Engineer: The target is a DUF732 domain-containing protein from Mycobacteriaceae: MMVKKTWTAVLIASAAALTFATPAHADPDSDFARELHTYGIYGQKDFNAWIGKIACKRLDRGVDVTAQDSAKFVSDQLLRGSSTEQAYQFLGAAMNYYCPDKRVLLTQ

The starting antibody Fv, numbered sequentially along each chain, is: VH: QVQLVQSGAEVKKPGASVKVSCKASGYTFTSYYIHWVRQAPGQGLEWMGYINPDSGFTKYNEKFKGKATMTSDTSASTAYMELSSLRSDDTAVYYCARSLYFLPYFDYWGQGTTVTVSS VL: DIVMTQSPSTLSASVGDRVTITCKASQSVYSNLAWYQQKPGKAPKLLISDANTLQSGVPSRFSGSGSGTEFTLTISSLQPDDFATYFCQQHHFGLMTFGQGTKLEIK

The predicted pose of the binder on its target:
């Protein structure tokens, strides 16, 4: 009902403003891209997300066993001249968004 | 054993600057970031930024851009933080701490350096 | 910026108690959260990384849980050595922020 005012600010929840913050489920691909930008890793969002998901699948299937193996795969996908630091930052971020159970490999 | 040893306490007047050192030992200095974290008296922890000692790259919390300058000397395994244009609200304990560049949590900390700015 | 809010600000408890400290993030940090213990005059000590990974040398009575926006640190049976201030810390989007701290005091 329009009259339920509840909105303006109002009454369903809190201090009266009418925000509908959708809890925008920040889609993980967008969050991943934003984190990559903080490491100086740019490029097409969907391509980087696809590479990150592949890195997770390779770990899951045992194609890559160690974080070093996985970082090497990632390094081969990054732009020429990208650093080893950036490869590990990409991998750590990909694990965070797509396979968090694999992050323990980064301490090995 | 991993150790971060900071320079001693400093007393400064408003408008001065101070340079705090953080000497690392027991690990490969260039393989870890060095972060700086401040704690004002009776207050919580506030992340200031980091330096990558391998490349010299720095990242600052926006609050401290222009206030703090982070550098390192790899031959001395030492990180530095300089605070400029000191004010009384810069009075705090300043910690260095290390992290891996892909696991950003602080497993070893320096003992802290007290900087007191009194008018 | 992601704001980390701890509760309670101060907690009074007795030896042997089970205590829980909560940390809330203003937006999802996934599992990118660490817990630290700090005693007066000392540097913080890392207890837990990645929300629930107990650090080497930390007693097993400490545990962490949560993901997204809400996280807890639990001490299952409080010991005298555990009276300290506890901080959570997030590391999302290349930035790091701490919660304001929870002081755990003897009752």
């Amino acid at each position: 009902m329009m009259v339920k005012k509840t909105w303006t600010a109002v009454l369903i929840a809190s201090a009266a403003a009418l925000t509908f913050a959708t809890p925008a489920h920040a889609d993980p691909d967008s969050d991943f891209a934003r984190e990559l930008h903080t490491y100086g890793i740019y490029g097409q969002k969907d391509f980087n997300a696809w590479i990150g998901k592949i890195a997770c699948k390779r770990l899951d299937r045992g194609v890559d066993v160690t974080a070093q193996d996985s970082a090497k795969f990632v390094s081969d996908q990054l732009l020429r001249g990208s650093s080893t630091e950036q490869a590990y930052q990409f991998l750590g971020a990909a694990m965070n968004y797509y396979c968090p159970d694999k992050r323990v490999l980064l301490t090995q | 054993q991993v150790q971060l040893v900071q320079s001693g306490a400093e007393v400064k007047k408003p408008g001065a600057s101070v340079k705090v050192s953080c000497k690392a030992s027991g690990y490969t200095f260039t393989s870890y970031y060095i972060h700086w974290v401040r704690q004002a008296p009776g207050q919580g922890l506030e992340w200031m930024g980091y330096i990558n000692p391998d490349s010299g790259f720095t990242k600052y919390n926006e609050k401290f851009k222009g206030k703090a300058t982070m550098t390192s000397d790899t031959s001395a395994s030492t990180a530095y933080m300089e605070l400029s244009s000191l004010r009384s609200d810069d009075t705090a304990v300043y910690y260095c701490a290390r992290s891996l560049y892909f696991l950003p949590y602080f497993d070893y900390w320096g003992q802290g350096t007290t900087v007191t700015v009194s008018s | 910026d992601i704001v980390m809010t701890q509760s309670p600000s101060t907690l009074s408890a007795s030896v042997g108690d089970r205590v829980t400290i909560t940390c809330k993030a203003s937006q999802s940090v996934y599992s990118n959260l660490a817990w630290y213990q700090q005693k007066p005059g000392k540097a913080p000590k890392l207890l837990i990384s990645d929300a629930n990974t107990l650090q080497s040398g930390v007693p097993s009575r400490f545990s962490g849980s949560g993901s997204g926006t809400e996280f807890t640190l639990t001490i299952s049976s409080l010991q005298p050595d555990d009276f300290a201030t506890y901080f959570c810390q997030q590391h999302h989007f290349g930035l790091m922020t701490f919660g304001q701290g929870t002081k755990l005091e003897i009752k």

Analyst: All structures and mutation effects here are computed predictions, not measurements.

Engineer: Give me a call on light-chain S31P+F93S: keep, cut, or indifferent?

Analyst: Cut; predicted binding worsens sharply. In the starting design, Ser31 grazes target Asn96, and Phe93 lies against target Asp31, Arg34 and Glu35. The variant cannot be placed reliably. Losing the ring or constraining the loop with proline could each be responsible.

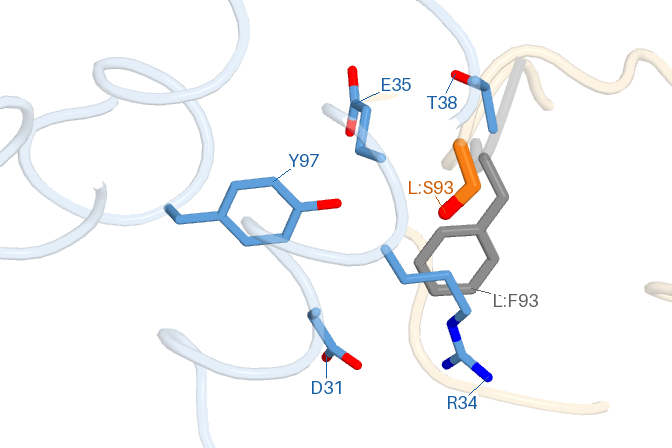
Light-chain F93S is overlaid on the earlier pose near target Asp31, Arg34 and Glu35, with the old side chain gray, the new orange and target residues blue. Throughout, dashed lines are the polar contacts of just the one model drawn; the description keeps to bonds found in a majority of the models.

Engineer: Is it correct to say that light-chain N32S outperforms the starting design?

Analyst: No; predicted binding is on par. Asparagine and serine both hydrogen-bond to target Asn96, so either small polar residue seems to serve. Asn32 stays.

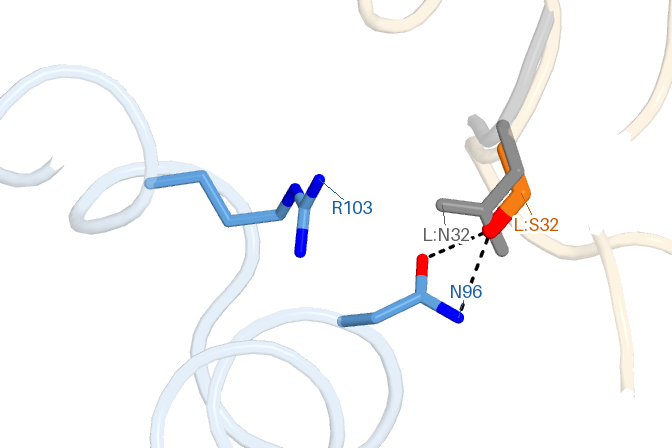
Light-chain N32S is shown with target Asn96 and Arg103.

Engineer: Can heavy-chain F57S out-bind the starting design?

Analyst: Yes, it is predicted to, and it becomes the current lead. Neither residue at this CDR-H2 position keeps a steady contact with the target, so contacts don't explain the gain.

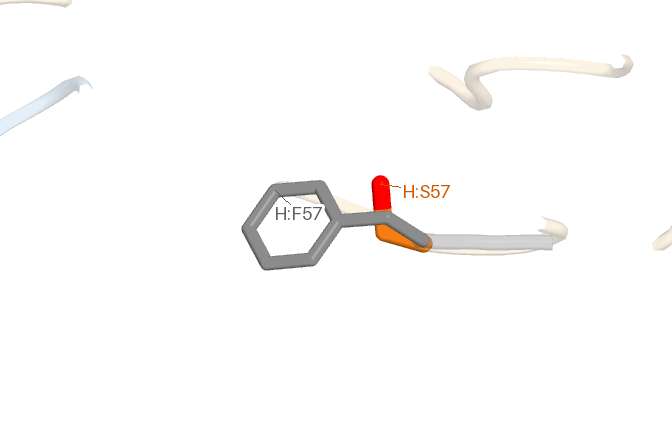
Heavy-chain F57S is shown with no target residue close enough to draw.

Engineer: Describe the change in predicted affinity from light-chain H92M.

Analyst: Predicted affinity rises, and the mutation joins the current lead. Both residues rest against target Tyr97, but flexible, nonpolar methionine may fit the ring better. Heavy-chain Tyr101 and light-chain Phe93 gain backbone hydrogen bonds to target Gln89 and Glu35, respectively, and heavy-chain Phe102 also meets Gln89. Heavy-chain Tyr33 stops packing against target Glu85, and heavy-chain Leu103 leaves target Thr107.

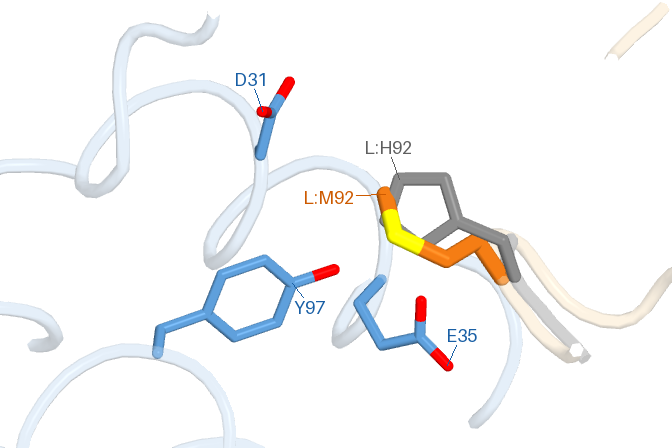
Light-chain H92M is shown with target Asp31, Glu35 and Tyr97.

Engineer: What happens to affinity when light-chain Y30R is introduced?

Analyst: Predicted affinity falls steeply. Tyr30 in CDR-L1 covers target Ala26, Pro28, Asp31 and Tyr97 and hydrogen-bonds to that aspartate. Arginine retains only the Tyr97 contact. A positive charge near an acidic residue apparently cannot replace the broad ring and its hydroxyl.

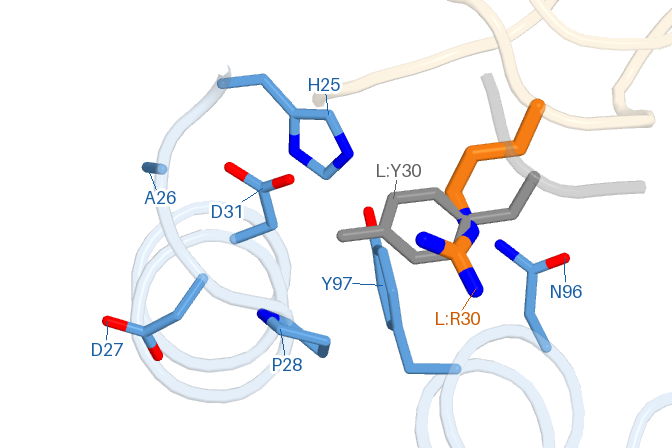
Light-chain Y30R is shown with target Ala26, Pro28, Asp31 and Tyr97.

Engineer: Which better describes heavy-chain Y101N + light-chain M92H: stronger than the current lead, or weaker?

Analyst: Much weaker in the predictions, with no dependable pose. The variant removes the Tyr101 ring from target Glu85 and Gln89 and the methionine from target Tyr97. Earlier designs dock with light-chain His92, which points to Y101N as the reason the pose is lost.

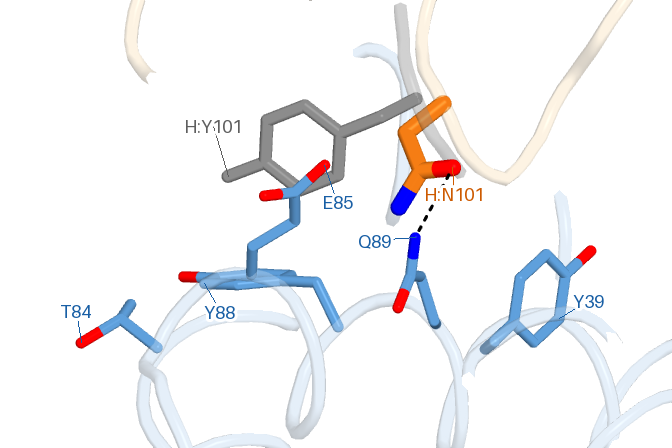
Heavy-chain Y101N is shown with target Glu85, Tyr88 and Gln89.

Engineer: Keep, cut, or indifferent on heavy-chain P104N?

Analyst: Indifferent; predicted binding is flat. This CDR-H3 proline has no lasting target contact, while asparagine hydrogen-bonds to target Tyr39. That bond may only repay the cost of taking polar groups out of water. The current lead stands.

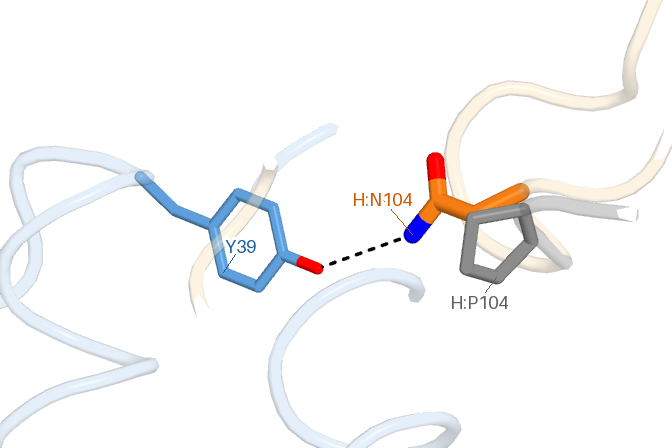
Heavy-chain P104N is shown with target Tyr39.

Engineer: Is it correct that heavy-chain D54E outperforms the current lead?

Analyst: No; modelled binding is about equal. Glutamate lengthens this CDR-H2 side chain without changing its charge, and neither version steadily engages the target. Asp54 stays.

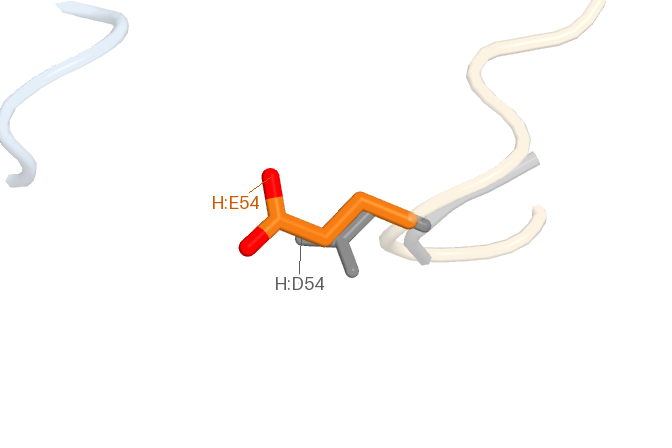
Heavy-chain D54E is shown with no target residue within drawing range.

Engineer: Can heavy-chain P104N+F106L out-bind the current lead?

Analyst: Yes, by prediction, and both mutations carry forward. Asn104 only brushes target Tyr39, and position 106 has no steady target contact before or after. Heavy-chain Tyr101 gains packing against target Tyr88, although heavy-chain Asp54 now sits near the like-charged target Glu85. Since P104N alone ties, F106L seems to matter, by itself or with Asn104, perhaps by adjusting CDR-H3.

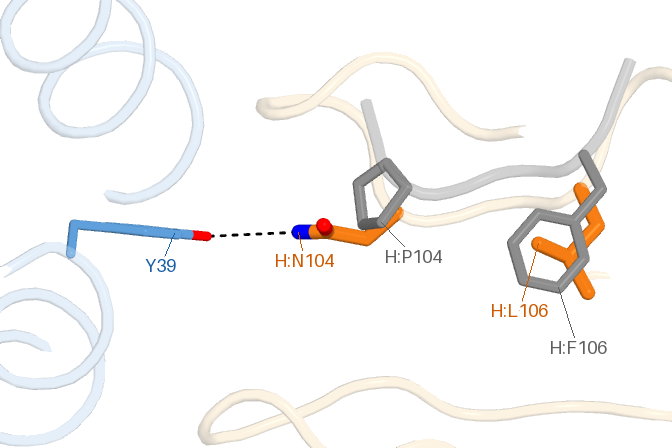
Heavy-chain P104N+F106L is shown with target Tyr39.

Engineer: Describe how predicted affinity responds to light-chain G94F.

Analyst: Predicted affinity drops sharply. Gly94 skims target Glu35 and Thr38, whereas phenylalanine presses against Thr38 and the pose shifts. Light-chain Phe93 loses its backbone bond to target Glu35, and heavy-chain Tyr101 its packing against target Gln89. There may be too little room for a ring.

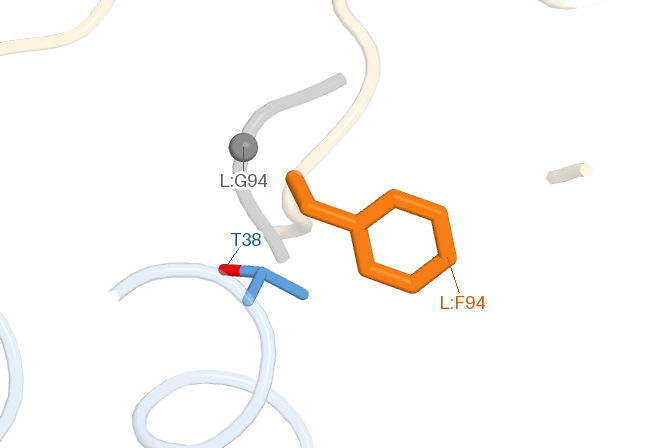
Light-chain G94F is shown by target Thr38, with the old binder overlaid on the new pose.

Engineer: What happens to affinity with heavy-chain L103Q + light-chain G94Y?

Analyst: Computed affinity falls a long way. Leu103 makes a hydrophobic contact with target Leu106, which polar glutamine hardly reaches. Tyr94 leans on target Glu35, which glycine only skims, and the antibody shifts again. Bulk at light-chain 94 is a plausible cause, but either mutation could contribute.

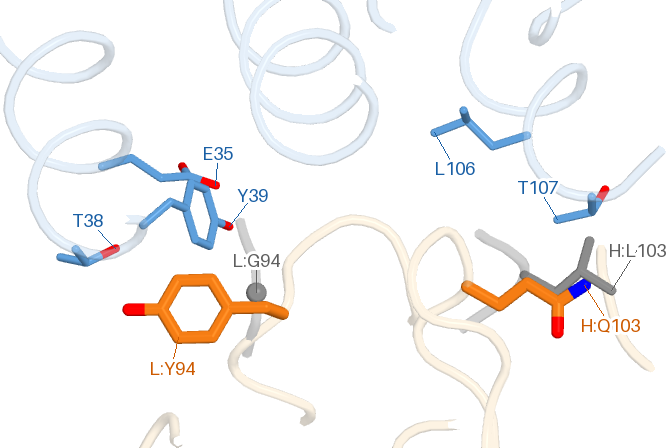
Heavy-chain L103Q + light-chain G94Y is shown by target Glu35, Thr38, Leu106 and Thr107, with the old binder overlaid on the new pose.

Engineer: Is heavy-chain Y33V+L103F a stronger binder than the current lead, or a weaker one?

Analyst: A far weaker one, by prediction. Valine cannot make the hydrogen bond that Tyr33 forms with target Gln89, and phenylalanine at 103 meets target Thr107 instead of Leu106. Heavy-chain Phe102 also loses its Gln89 contact. This variant cannot separate the two mutations' effects.

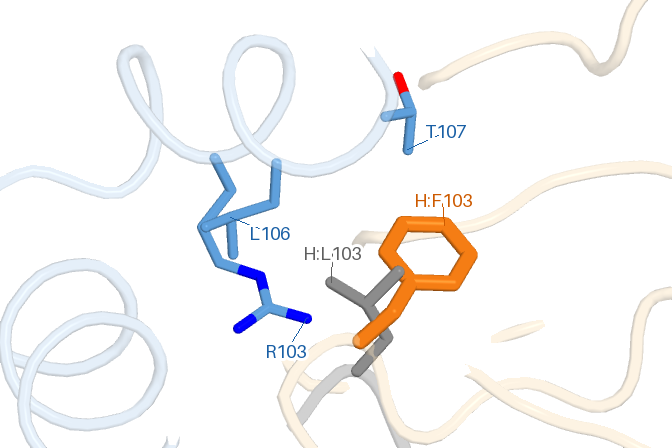
Heavy-chain L103F is shown with target Arg103, Leu106 and Thr107.

Engineer: Give me a call on light-chain M92L: keep, cut, or indifferent?

Analyst: Cut; predicted binding is much worse. In the current lead, Met92 touches both target Asp31 and Tyr97, while leucine keeps only Tyr97. Both are hydrophobic, so methionine's longer, unbranched shape probably matters.

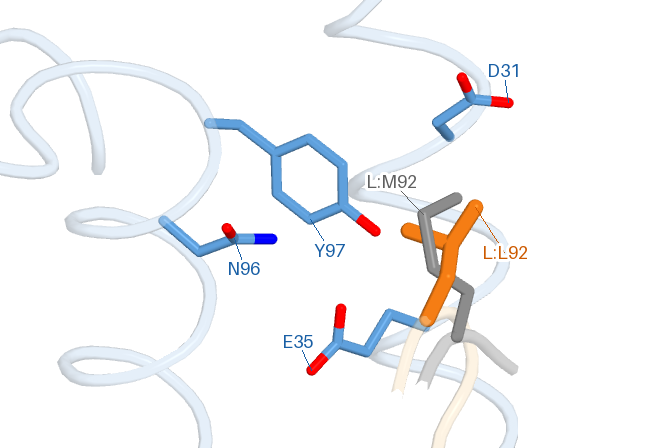
Light-chain M92L is shown with target Asp31, Glu35, Asn96 and Tyr97.

Engineer: Is it correct that light-chain F93N outperforms the current lead?

Analyst: No; it is predicted to underperform badly. Phe93 lies against target Asp31 and Arg34, with its backbone bonded to Glu35. Asparagine instead settles against target Glu35 and Thr38 in a shifted pose. Even charged residues offer carbon surfaces, which a flat ring probably covers better than a small amide.

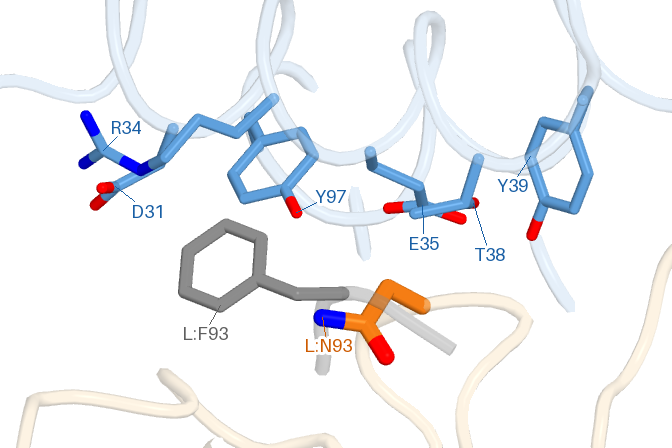
Light-chain F93N is shown with target Asp31, Arg34, Glu35 and Thr38.

Engineer: Can heavy-chain Y33T out-bind the current lead?

Analyst: No, its predicted binding falls short. The hydrogen bond from this CDR-H1 position to target Gln89 disappears, as does heavy-chain Phe102's packing there. Threonine has a hydroxyl but, like valine, seems too short to reach.

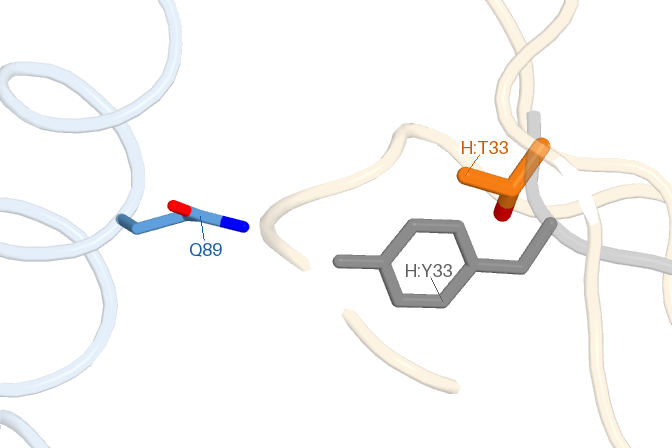
Heavy-chain Y33T is shown with target Gln89.

Engineer: Describe the change in predicted affinity from light-chain F93E.

Analyst: Predicted affinity plunges, and no reliable pose emerges. Glutamate could be repelled by target Asp31 and Glu35, both contacted by Phe93. Neutral asparagine also fares badly, however, so losing the ring may be enough.

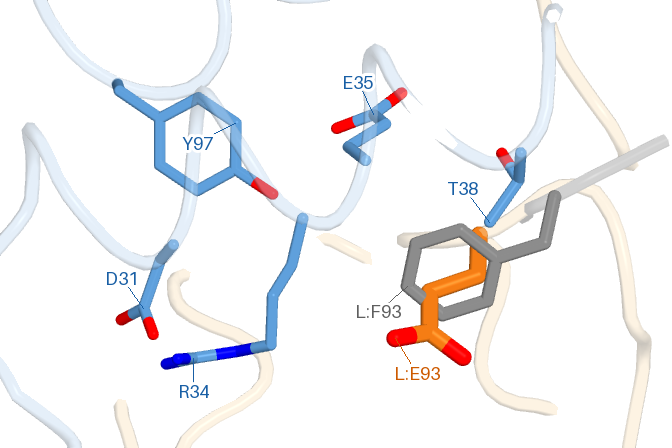
Light-chain F93E is shown with target Asp31, Arg34 and Glu35.

Engineer: What happens to affinity when heavy-chain Y101L is introduced?

Analyst: Modelled affinity falls heavily. Tyr101 spans target Glu85, Tyr88 and Gln89 along a helix, while leucine only grazes Gln89. Together with the asparagine variant, this suggests the site needs a broad aromatic side chain.

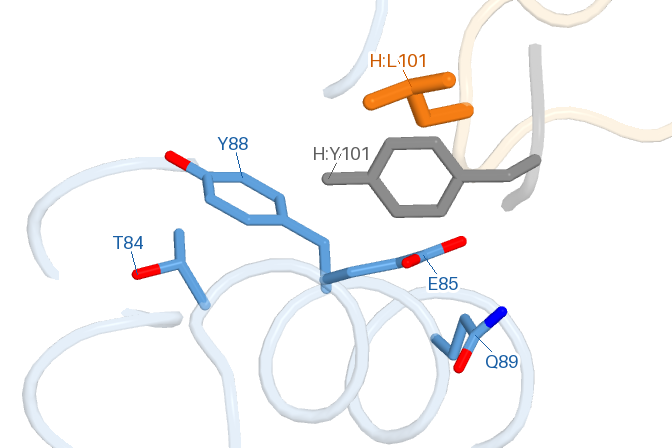
Heavy-chain Y101L is shown with target Glu85, Tyr88 and Gln89.

Engineer: Which design is best overall?

Analyst: The one with heavy-chain F57S+P104N+F106L and light-chain H92M. It has a confidently modelled interface and is predicted to bind far better than the start: VH: QVQLVQSGAEVKKPGASVKVSCKASGYTFTSYYIHWVRQAPGQGLEWMGYINPDSGSTKYNEKFKGKATMTSDTSASTAYMELSSLRSDDTAVYYCARSLYFLNYLDYWGQGTTVTVSS VL: DIVMTQSPSTLSASVGDRVTITCKASQSVYSNLAWYQQKPGKAPKLLISDANTLQSGVPSRFSGSGSGTEFTLTISSLQPDDFATYFCQQHMFGLMTFGQGTKLEIK

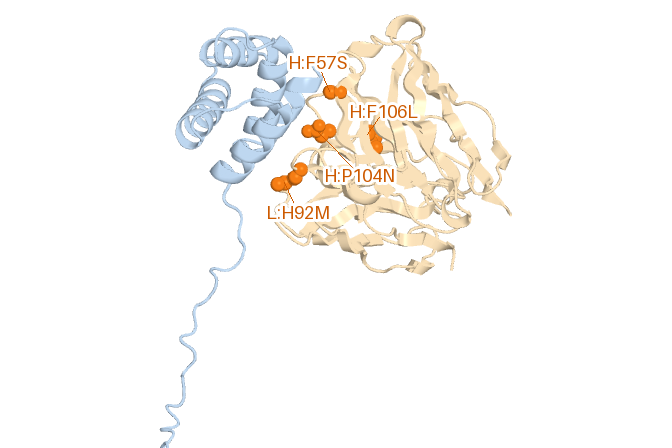
The final complex shows the target in pale blue, the binder in pale orange and the mutated side chains as orange spheres.

Engineer: What does this target want from a binder?

Analyst: The predictions favor aromatic rings laid across its helices. On the light chain, that means Tyr30 against target Pro28, Asp31 and Tyr97, and Phe93 against target Asp31 and Arg34. They also favor flexible Met92 over histidine or leucine, and tiny Gly94 over a ring. Light-chain Asp50 forms a salt bridge with target Arg103, though no variant tests it.

On the heavy chain, they favor Tyr101 across target Glu85, Tyr88 and Gln89, with Tyr33 hydrogen-bonding to that glutamine. Heavy-chain Phe102 and Leu103 give target Leu106 hydrophobic cover, though neither is tested alone. Heavy-chain Ser57 and the Asn104 and Leu106 pair help with little direct contact.

The predictions argue against replacing the contacting rings with smaller or charged side chains, crowding light-chain 94, or assuming that an extra hydrogen bond means tighter binding.